# Minibinder mutations against a Tse2 toxin domain

The target was a Tse2 ADP-ribosyltransferase toxin domain-containing protein from an Alphaproteobacteria bacterium.

Target sequence: MGTTTTGLYRRGNSTSLRMDHVRTGPNGDLTVQNRNADDWVIGKSGGVSCFDYTPTPGTGREWTLVKGSTYSDDLYLRDDQNGHWSWEPAVDMKLEDFKDLLRRIGRNFA

Starting binder sequence: MTIRVSFELTEEEYPEFLKMIEDEDPDLLGFAKVEKDENGIIHVTFEVPVPRYRRRRVRRLLRLIRRFRRRLRRR

Predicted complex (target, then binder):
Amino acid sequence: MGTTTTGLYRRGNSTSLRMDHVRTGPNGDLTVQNRNADDWVIGKSGGVSCFDYTPTPGTGREWTLVKGSTYSDDLYLRDDQNGHWSWEPAVDMKLEDFKDLLRRIGRNFA
Amino acid sequence: MTIRVSFELTEEEYPEFLKMIEDEDPDLLGFAKVEKDENGIIHVTFEVPVPRYRRRRVRRLLRLIRRFRRRLRRR
């Protein structure tokens, strides 16, 4: 079980922070491999963004995860510097399992 | 390593650019710095960290900027 060390923010719309919108193409969020007809994401190869500050531009809703929030050991939360943080698979896993983990922590954002 | 991408927009273009970014990749807004000068020109700089020798995020940003500029020319 991991624990966040700062408040985290992610821009979304009024009803969703789109935590499971993982981009998988060549310019996607992380490395994807097809294995036996399933897409797999490579552990610690990139992930879904959030920030430890509220971005100034834009008008979408800022969704907030409070400092001290716990998360699954199957997620790796990377401090990517300059206030950017990345929610990554901690190990190789199926893309749909990664999305489920992201949806679970996403439910803790308000 | 941080890659900087800078360009200018008019006051009329800026809200359209922002809407495109919010629709396509709102994560990029966290890297943006925006300043309006005395002539009303909007100066946009993205400072994008390139984690571990990967430039995927920068390539996405450049593609969006090029797409936006093509839309303006078609007006």

All structures and outcomes here were computed, and none was tested by experiment.

## Step 1: L29I

L29I was predicted to bind worse than the starting design, which remained the incumbent. In the binder's second helix, L29 had rested against target R11 and P57. Isoleucine is just as hydrophobic but branches closer to the backbone, a shape that may have fitted poorly in this background. The mutant could not be placed reliably on the target.

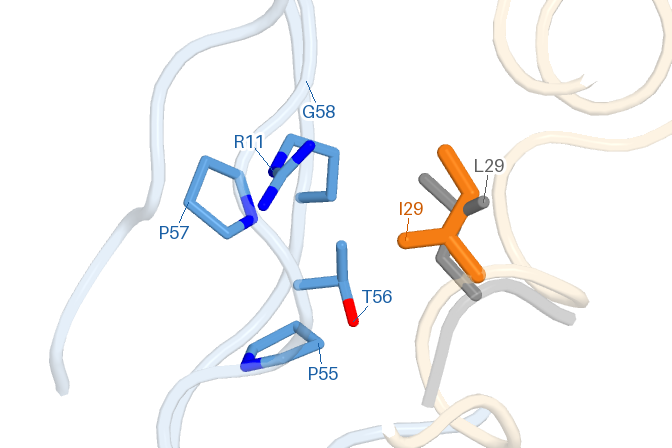
L29I near target R11 and P57, with the old side chain in gray, the new one in orange and target residues in blue. In every panel, a dashed line is a polar contact in that particular model; some don't hold up in repeat predictions, and the text doesn't count them.

## Step 2: E22N

Predicted affinity was lower with E22N. From the first helix, binder E22 had formed a salt bridge with target R11, touched G58 and hydrogen-bonded to the backbone of T59 and G60. Asparagine is shorter and neutral, so it probably could not serve both the arginine and the loop. Its own contacts were uncertain.

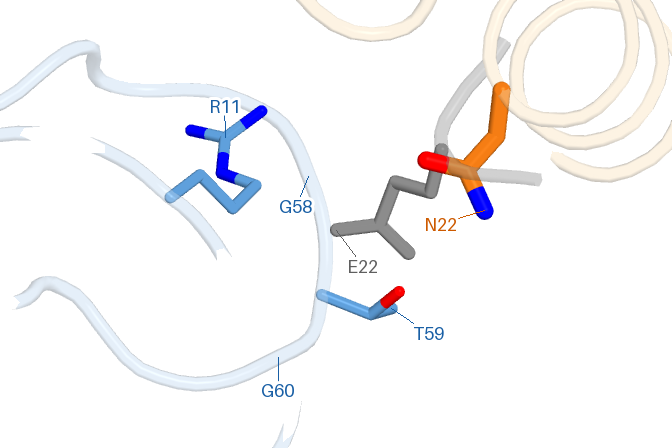
E22N beside target R11, G58, T59 and G60.

## Step 3: G30N

G30N scored below the incumbent. Binder G30, in the second helix, had made a backbone hydrogen bond to target Y53. Glycine allows a very close approach, which an added side chain may have obstructed, although no dependable pose emerged to show this.

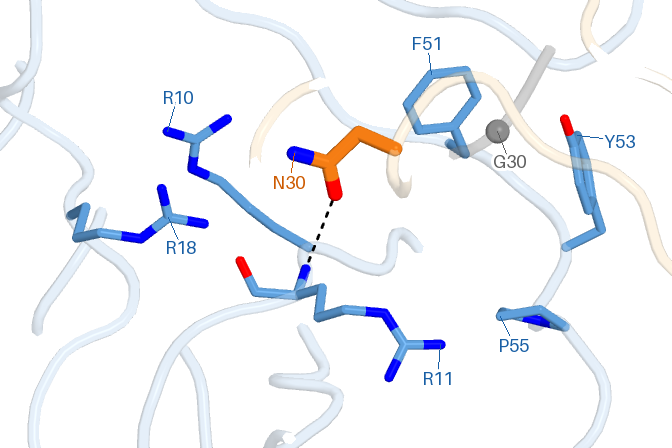
G30N with target F51, Y53 and P55 among its neighbors.

## Step 4: F31H

F31H was predicted to impair binding. The binder's F31, also in the second helix, had lain against target F51 and H84. Histidine kept a ring, but a smaller and more polar one, presumably a poorer partner for this aromatic patch. How the mutant docked was unresolved.

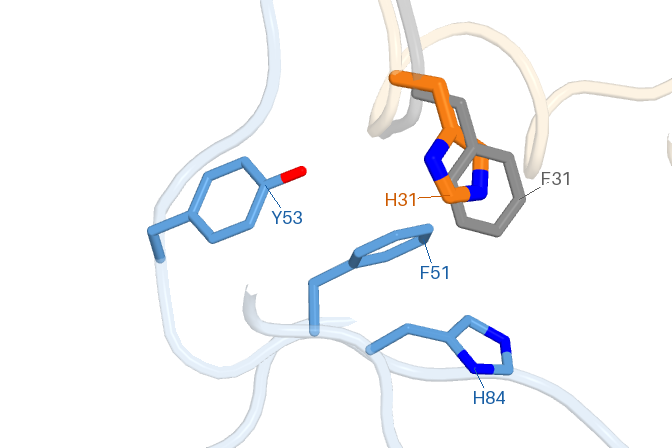
F31H next to target F51, Y53 and H84.

## Step 5: L18Q

Predicted binding was reduced by L18Q, and the modelled complex became unreliable. In the binder's first helix, L18 had covered target G58. A glycine leaves its backbone open to close packing, and the polar tip of glutamine may have suited that surface less well than leucine.

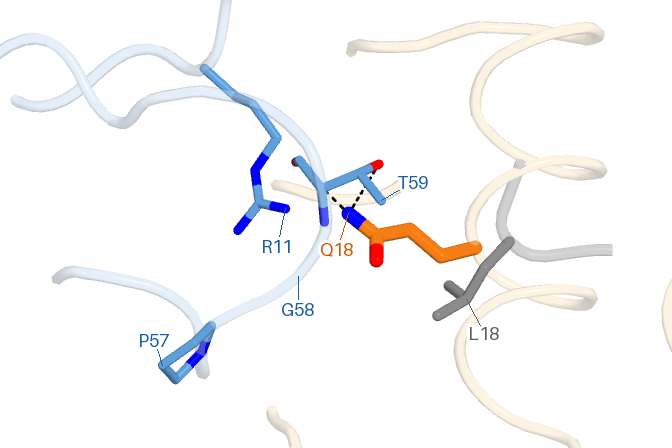
L18Q near target P57, G58 and T59.

## Step 6: F31D

F31D scored far below the incumbent. It removed the binder's ring from beside target F51 and H84 and put a short, charged group there, leaving no trustworthy pose. The drop exceeded that for histidine, which suggested that this patch favored a large, nonpolar partner.

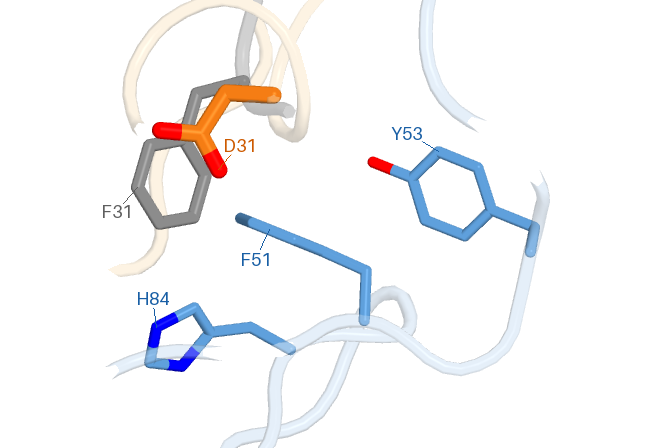
F31D next to target F51, Y53 and H84.

## Step 7: E22P

With E22P, predicted affinity was much lower. Proline has no acid to pair with target R11 or accept hydrogen bonds from the backbone of T59 and G60. It could also have distorted the binder's first helix, which might explain why it fared worse than asparagine. The mutant's placement was uncertain.

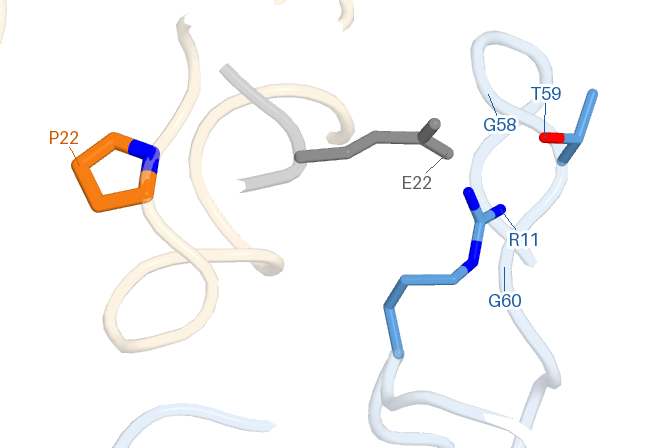
E22P laid onto the earlier design's pose, with target R11, G58, T59 and G60.

## Step 8: A32F

A32F was predicted to bind worse. Binder A32, in the second strand, had only grazed target P57. A rigid aromatic ring may have been too bulky for the space beside that loop, but the docking was too doubtful to reveal a specific clash.

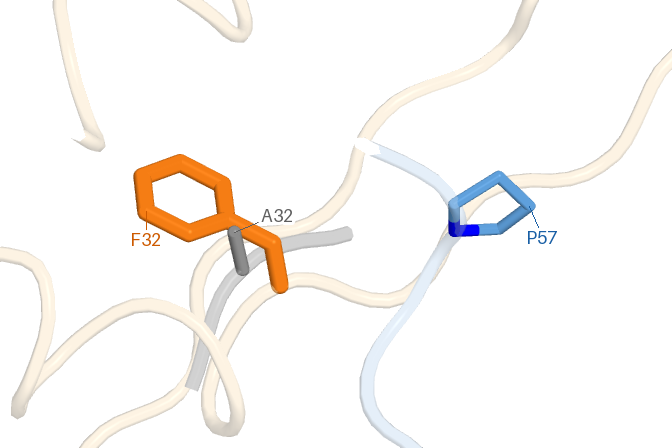
A32F beside target P57.

## Step 9: A32L

A32L was predicted to improve binding and became the incumbent. Where alanine had brushed target P57, leucine lay against T56 and hydrogen-bonded to it through its own backbone. A flexible aliphatic side chain apparently suited this space better than either a methyl group or a ring.

The binder also shifted. Its L29 gained a backbone-to-backbone hydrogen bond with target T56, and its R52 reached target D80 and H84. The losses included the salt bridge from binder E22 to target R11 and the contact between binder D27 and target S49.

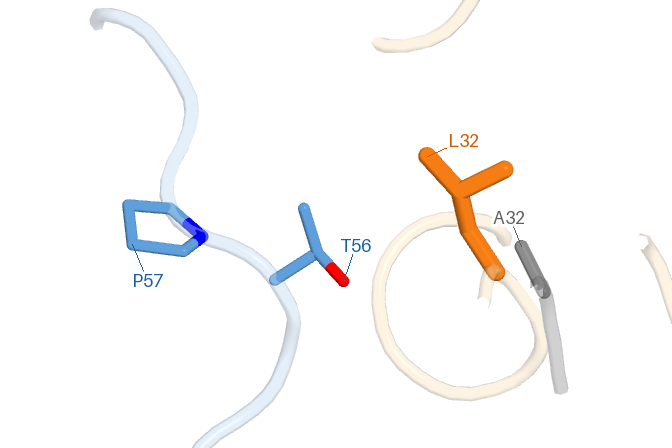
A32L with target T56 and P57.

## Step 10: D25E

D25E scored below the new incumbent. In the loop between the binder's first two helices, either acid formed a salt bridge with target R23, but the pose moved with the longer one. Binder E22 regained target R11 and made a backbone hydrogen bond to R18, while losing its packing against T59. Binder L29 lost its bond to target T56, and binder R52 left target H84. These losses may have outweighed the gains.

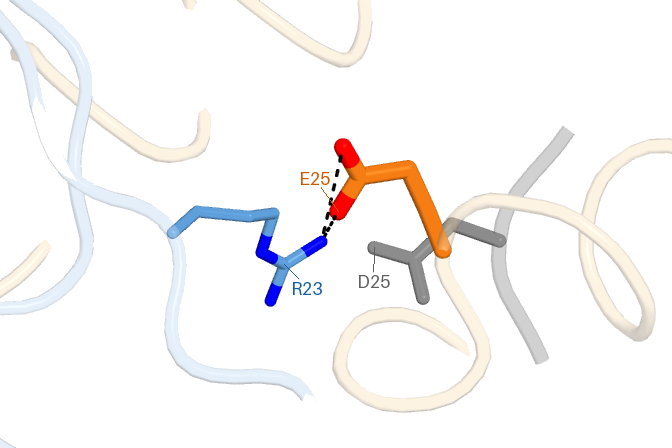
D25E facing target R23.

## Step 11: L29I

Added to the A32L design, L29I gave a much lower predicted affinity. Binder L29 had been touching target R11 and sharing a backbone hydrogen bond with T56. Branching near the backbone may have disturbed that arrangement, though the mutant had no reliable pose to confirm it.

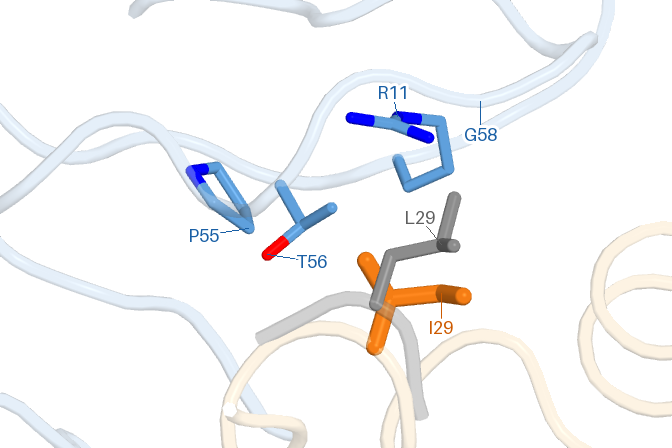
L29I among target R11, P55, T56 and G58.

## Step 12: R57K

Predicted binding was sharply reduced by R57K. In the binder's third helix, R57 had lain against target R23 and N27, despite sharing the charge of R23. Lysine lost that packing and stayed near the like charge, though it formed a salt bridge with target D29.

Binder E22 recovered target R11, but binder D27, L29 and R52 lost contacts with target R23, T56 and H84, respectively. This wider rearrangement may have mattered more than the exchange of one basic group for another.

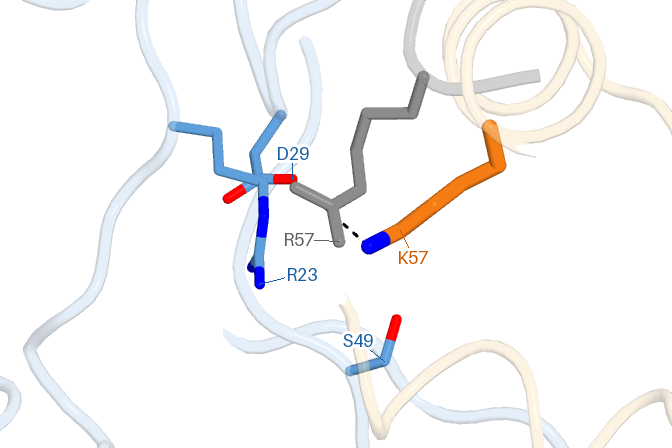
R57K near target R23, D29 and S49, with the old binder laid onto the new pose.

## Step 13: D27E+R54N

D27E+R54N was predicted to bind worse. In the second helix, binder D27 had formed salt bridges with both target R10 and R23. Glutamate kept only R23, gained hydrogen bonds to S49 and sat near the like charge of target D29. Binder loop residue 54 exchanged contacts with target N27 and G28 for a hydrogen bond to D80.

The shifted pose also cost binder L29 its bond to target T56 and binder R52 its contacts with target D80 and H84. Losing R10 was a plausible cause, but neither mutation was tested alone.

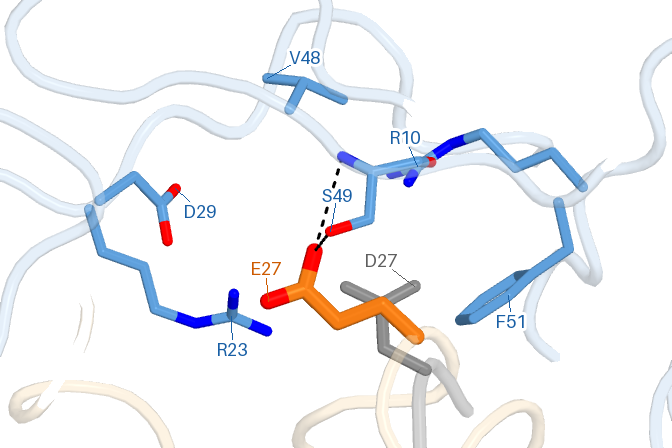
D27E with target R10, R23, D29 and S49.

## Step 14: L32I+Y53M

L32I+Y53M scored below the incumbent. Binder I32 kept the backbone hydrogen bond to target T56 but lacked leucine's packing against it. Binder loop position 53 had no consistent target contact as either residue. Elsewhere, binder L18 left target G58 and binder R57 paired with target D29. Looser packing along the target's loop could explain the result, although an indirect effect of Y53M could not be excluded.

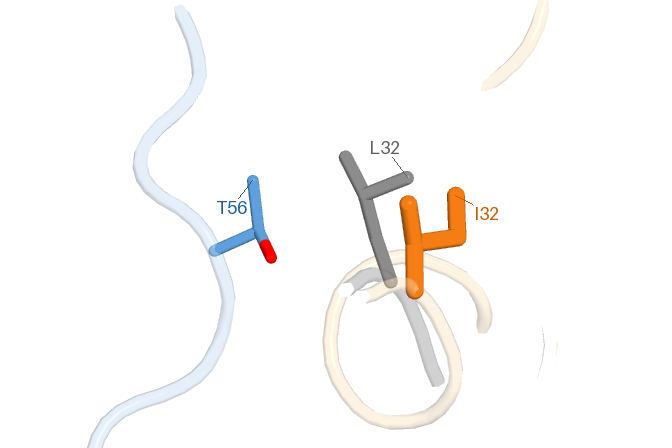
L32I beside target T56.

## Step 15: D25E+L29I

Predicted affinity was higher with D25E+L29I, and the pair joined A32L in the incumbent. Binder E25 kept the salt bridge to target R23. Binder I29 gave up the backbone bond to target T56 but nestled against F51 and P55 as well as R11. In the shifted pose, binder E22 recovered its salt bridge to target R11 and its backbone bonded to R18, while binder D27 and R52 lost salt bridges to target R23 and D80.

Each mutation alone had scored below this same parent, so the benefit depended on the combination. The longer acid may have held R23 from a position in which isoleucine could fit.

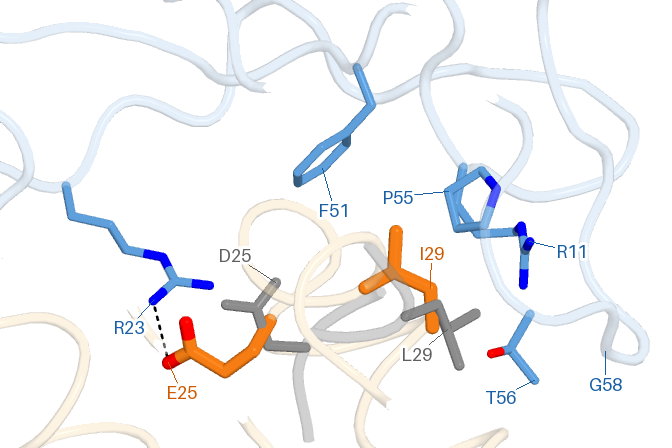
D25E+L29I with target R11, R23, F51 and P55.

## Step 16: R54D

R54D scored above the incumbent and was carried forward. Binder R54 had by now formed a salt bridge with target D80 and a hydrogen bond with H84, whereas aspartate made no lasting target contact. Binder D27 regained its salt bridge to target R23 and binder R60 bonded to the backbone of target G28, while binder R57 lost hydrogen bonds to target G47 and S49.

The contacts at position 54 did not explain the gain. One possibility was that less positive charge helped an arginine-rich binder settle against a surface with several arginines of its own.

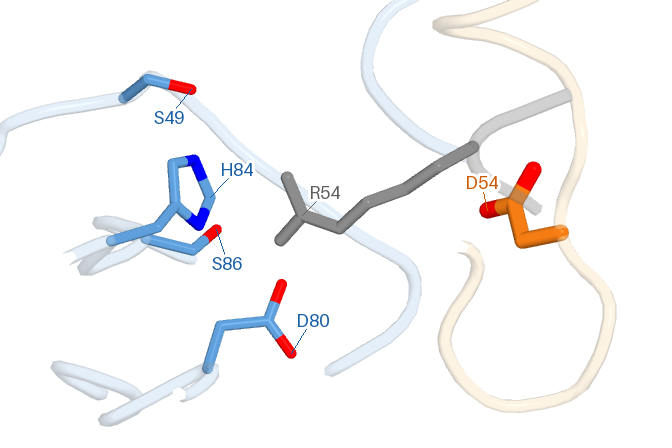
R54D near target S49, D80 and H84.

## Step 17: D27F

D27F was predicted to impair binding severely. Binder D27 had been pairing with target R10 and R23 and hydrogen-bonding to both the side chain and backbone of S49. Phenylalanine merely leaned on S49, and binder I29 also lost target F51. The ring probably left both arginines without the negative partner they had shared.

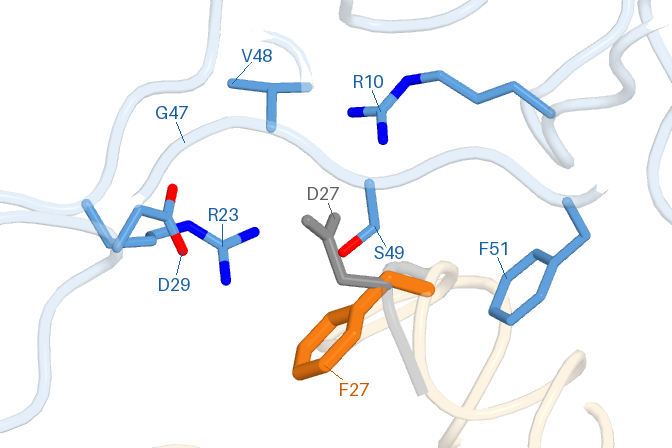
D27F among target R10, R23, D29 and S49.

## Step 18: L18Y

L18Y was predicted to bind far worse. Binder L18 had touched only target G58, while tyrosine spread across T56, P57 and G58 and hydrogen-bonded to R11 and the T56 backbone. However, binder E22 lost its contact with target G58 and its hydrogen bonds to T59. The larger ring seemed to have made its contacts at the expense of a more valuable neighbor.

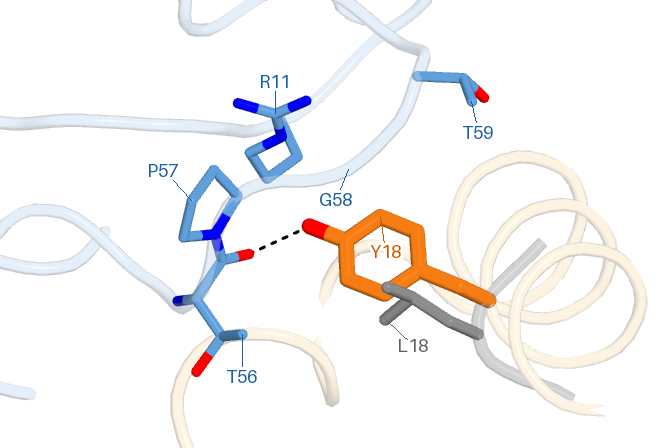
L18Y with target R11, T56, P57, G58 and T59.

## Step 19: R57Y

Predicted binding was essentially unchanged by R57Y, so the incumbent kept its arginine. Binder position 57 traded a salt bridge with target D80 for ring contact with H84. Binder R56 moved from target N27 to D29, and the links from binder D27 to target R23 and from binder R60 to target G28 disappeared. The gains and losses apparently balanced.

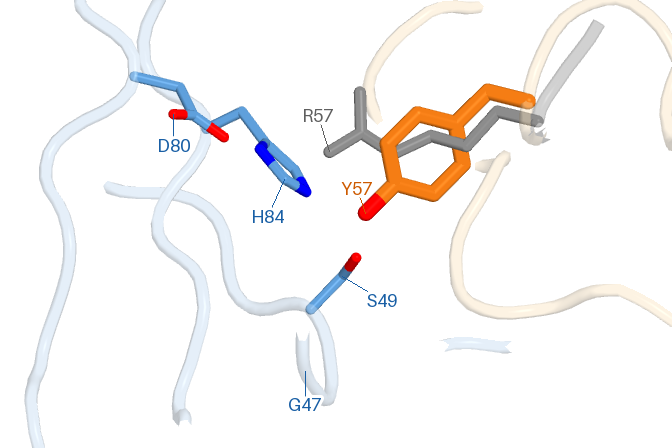
R57Y near target D80 and H84.

## The final design

The best design came from step 16 and carried D25E+L29I+A32L+R54D. It was predicted to bind far better than the starting design, with a confidently modelled interface.

Final binder sequence: MTIRVSFELTEEEYPEFLKMIEDEEPDLIGFLKVEKDENGIIHVTFEVPVPRYDRRRVRRLLRLIRRFRRRLRRR

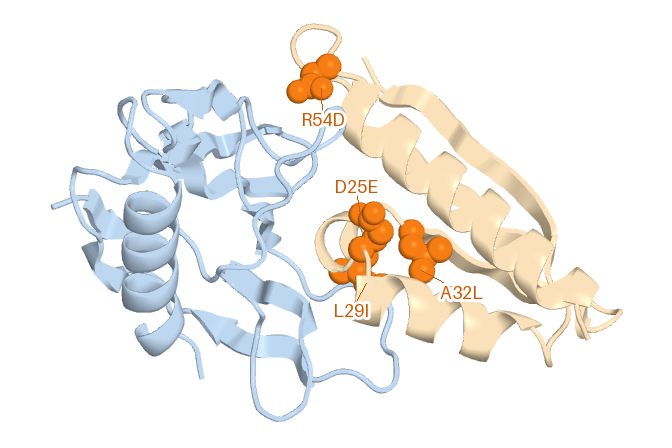
The final complex, with the target in pale blue, the binder in pale orange and the side chains that differ from the start as orange spheres.

## What the predictions favored

The predictions favored acids facing the target's arginines. Binder E22 linked target R11 to the backbone of T59 and G60, binder E25 paired with target R23, and binder D27 joined target R10, R23 and S49. Replacing E22 or D27 with an uncharged residue lowered predicted affinity each time.

Between and beside those charges, the target favored closely fitted nonpolar groups: binder L18 over target G58, binder I29 against target R11, F51 and P55, and binder F31 against target F51 and H84. Binder G30 and L32 supplied backbone hydrogen bonds to target Y53 and T56. The substitutions to avoid were polar residues at binder positions 18 and 31, added bulk at 30, and aromatic rings at 18, 27 and 32. E25 and I29 were favored only as a pair.

In the third helix, binder R56, R59 and R60 held the target loop around N27, though none was mutated. Binder position 57 tolerated tyrosine in the final background but fared badly as lysine in an earlier one. At binder position 54, the predictions preferred an aspartate with no steady contact to an arginine with a salt bridge, so a side chain was best judged by its effect on the whole interface.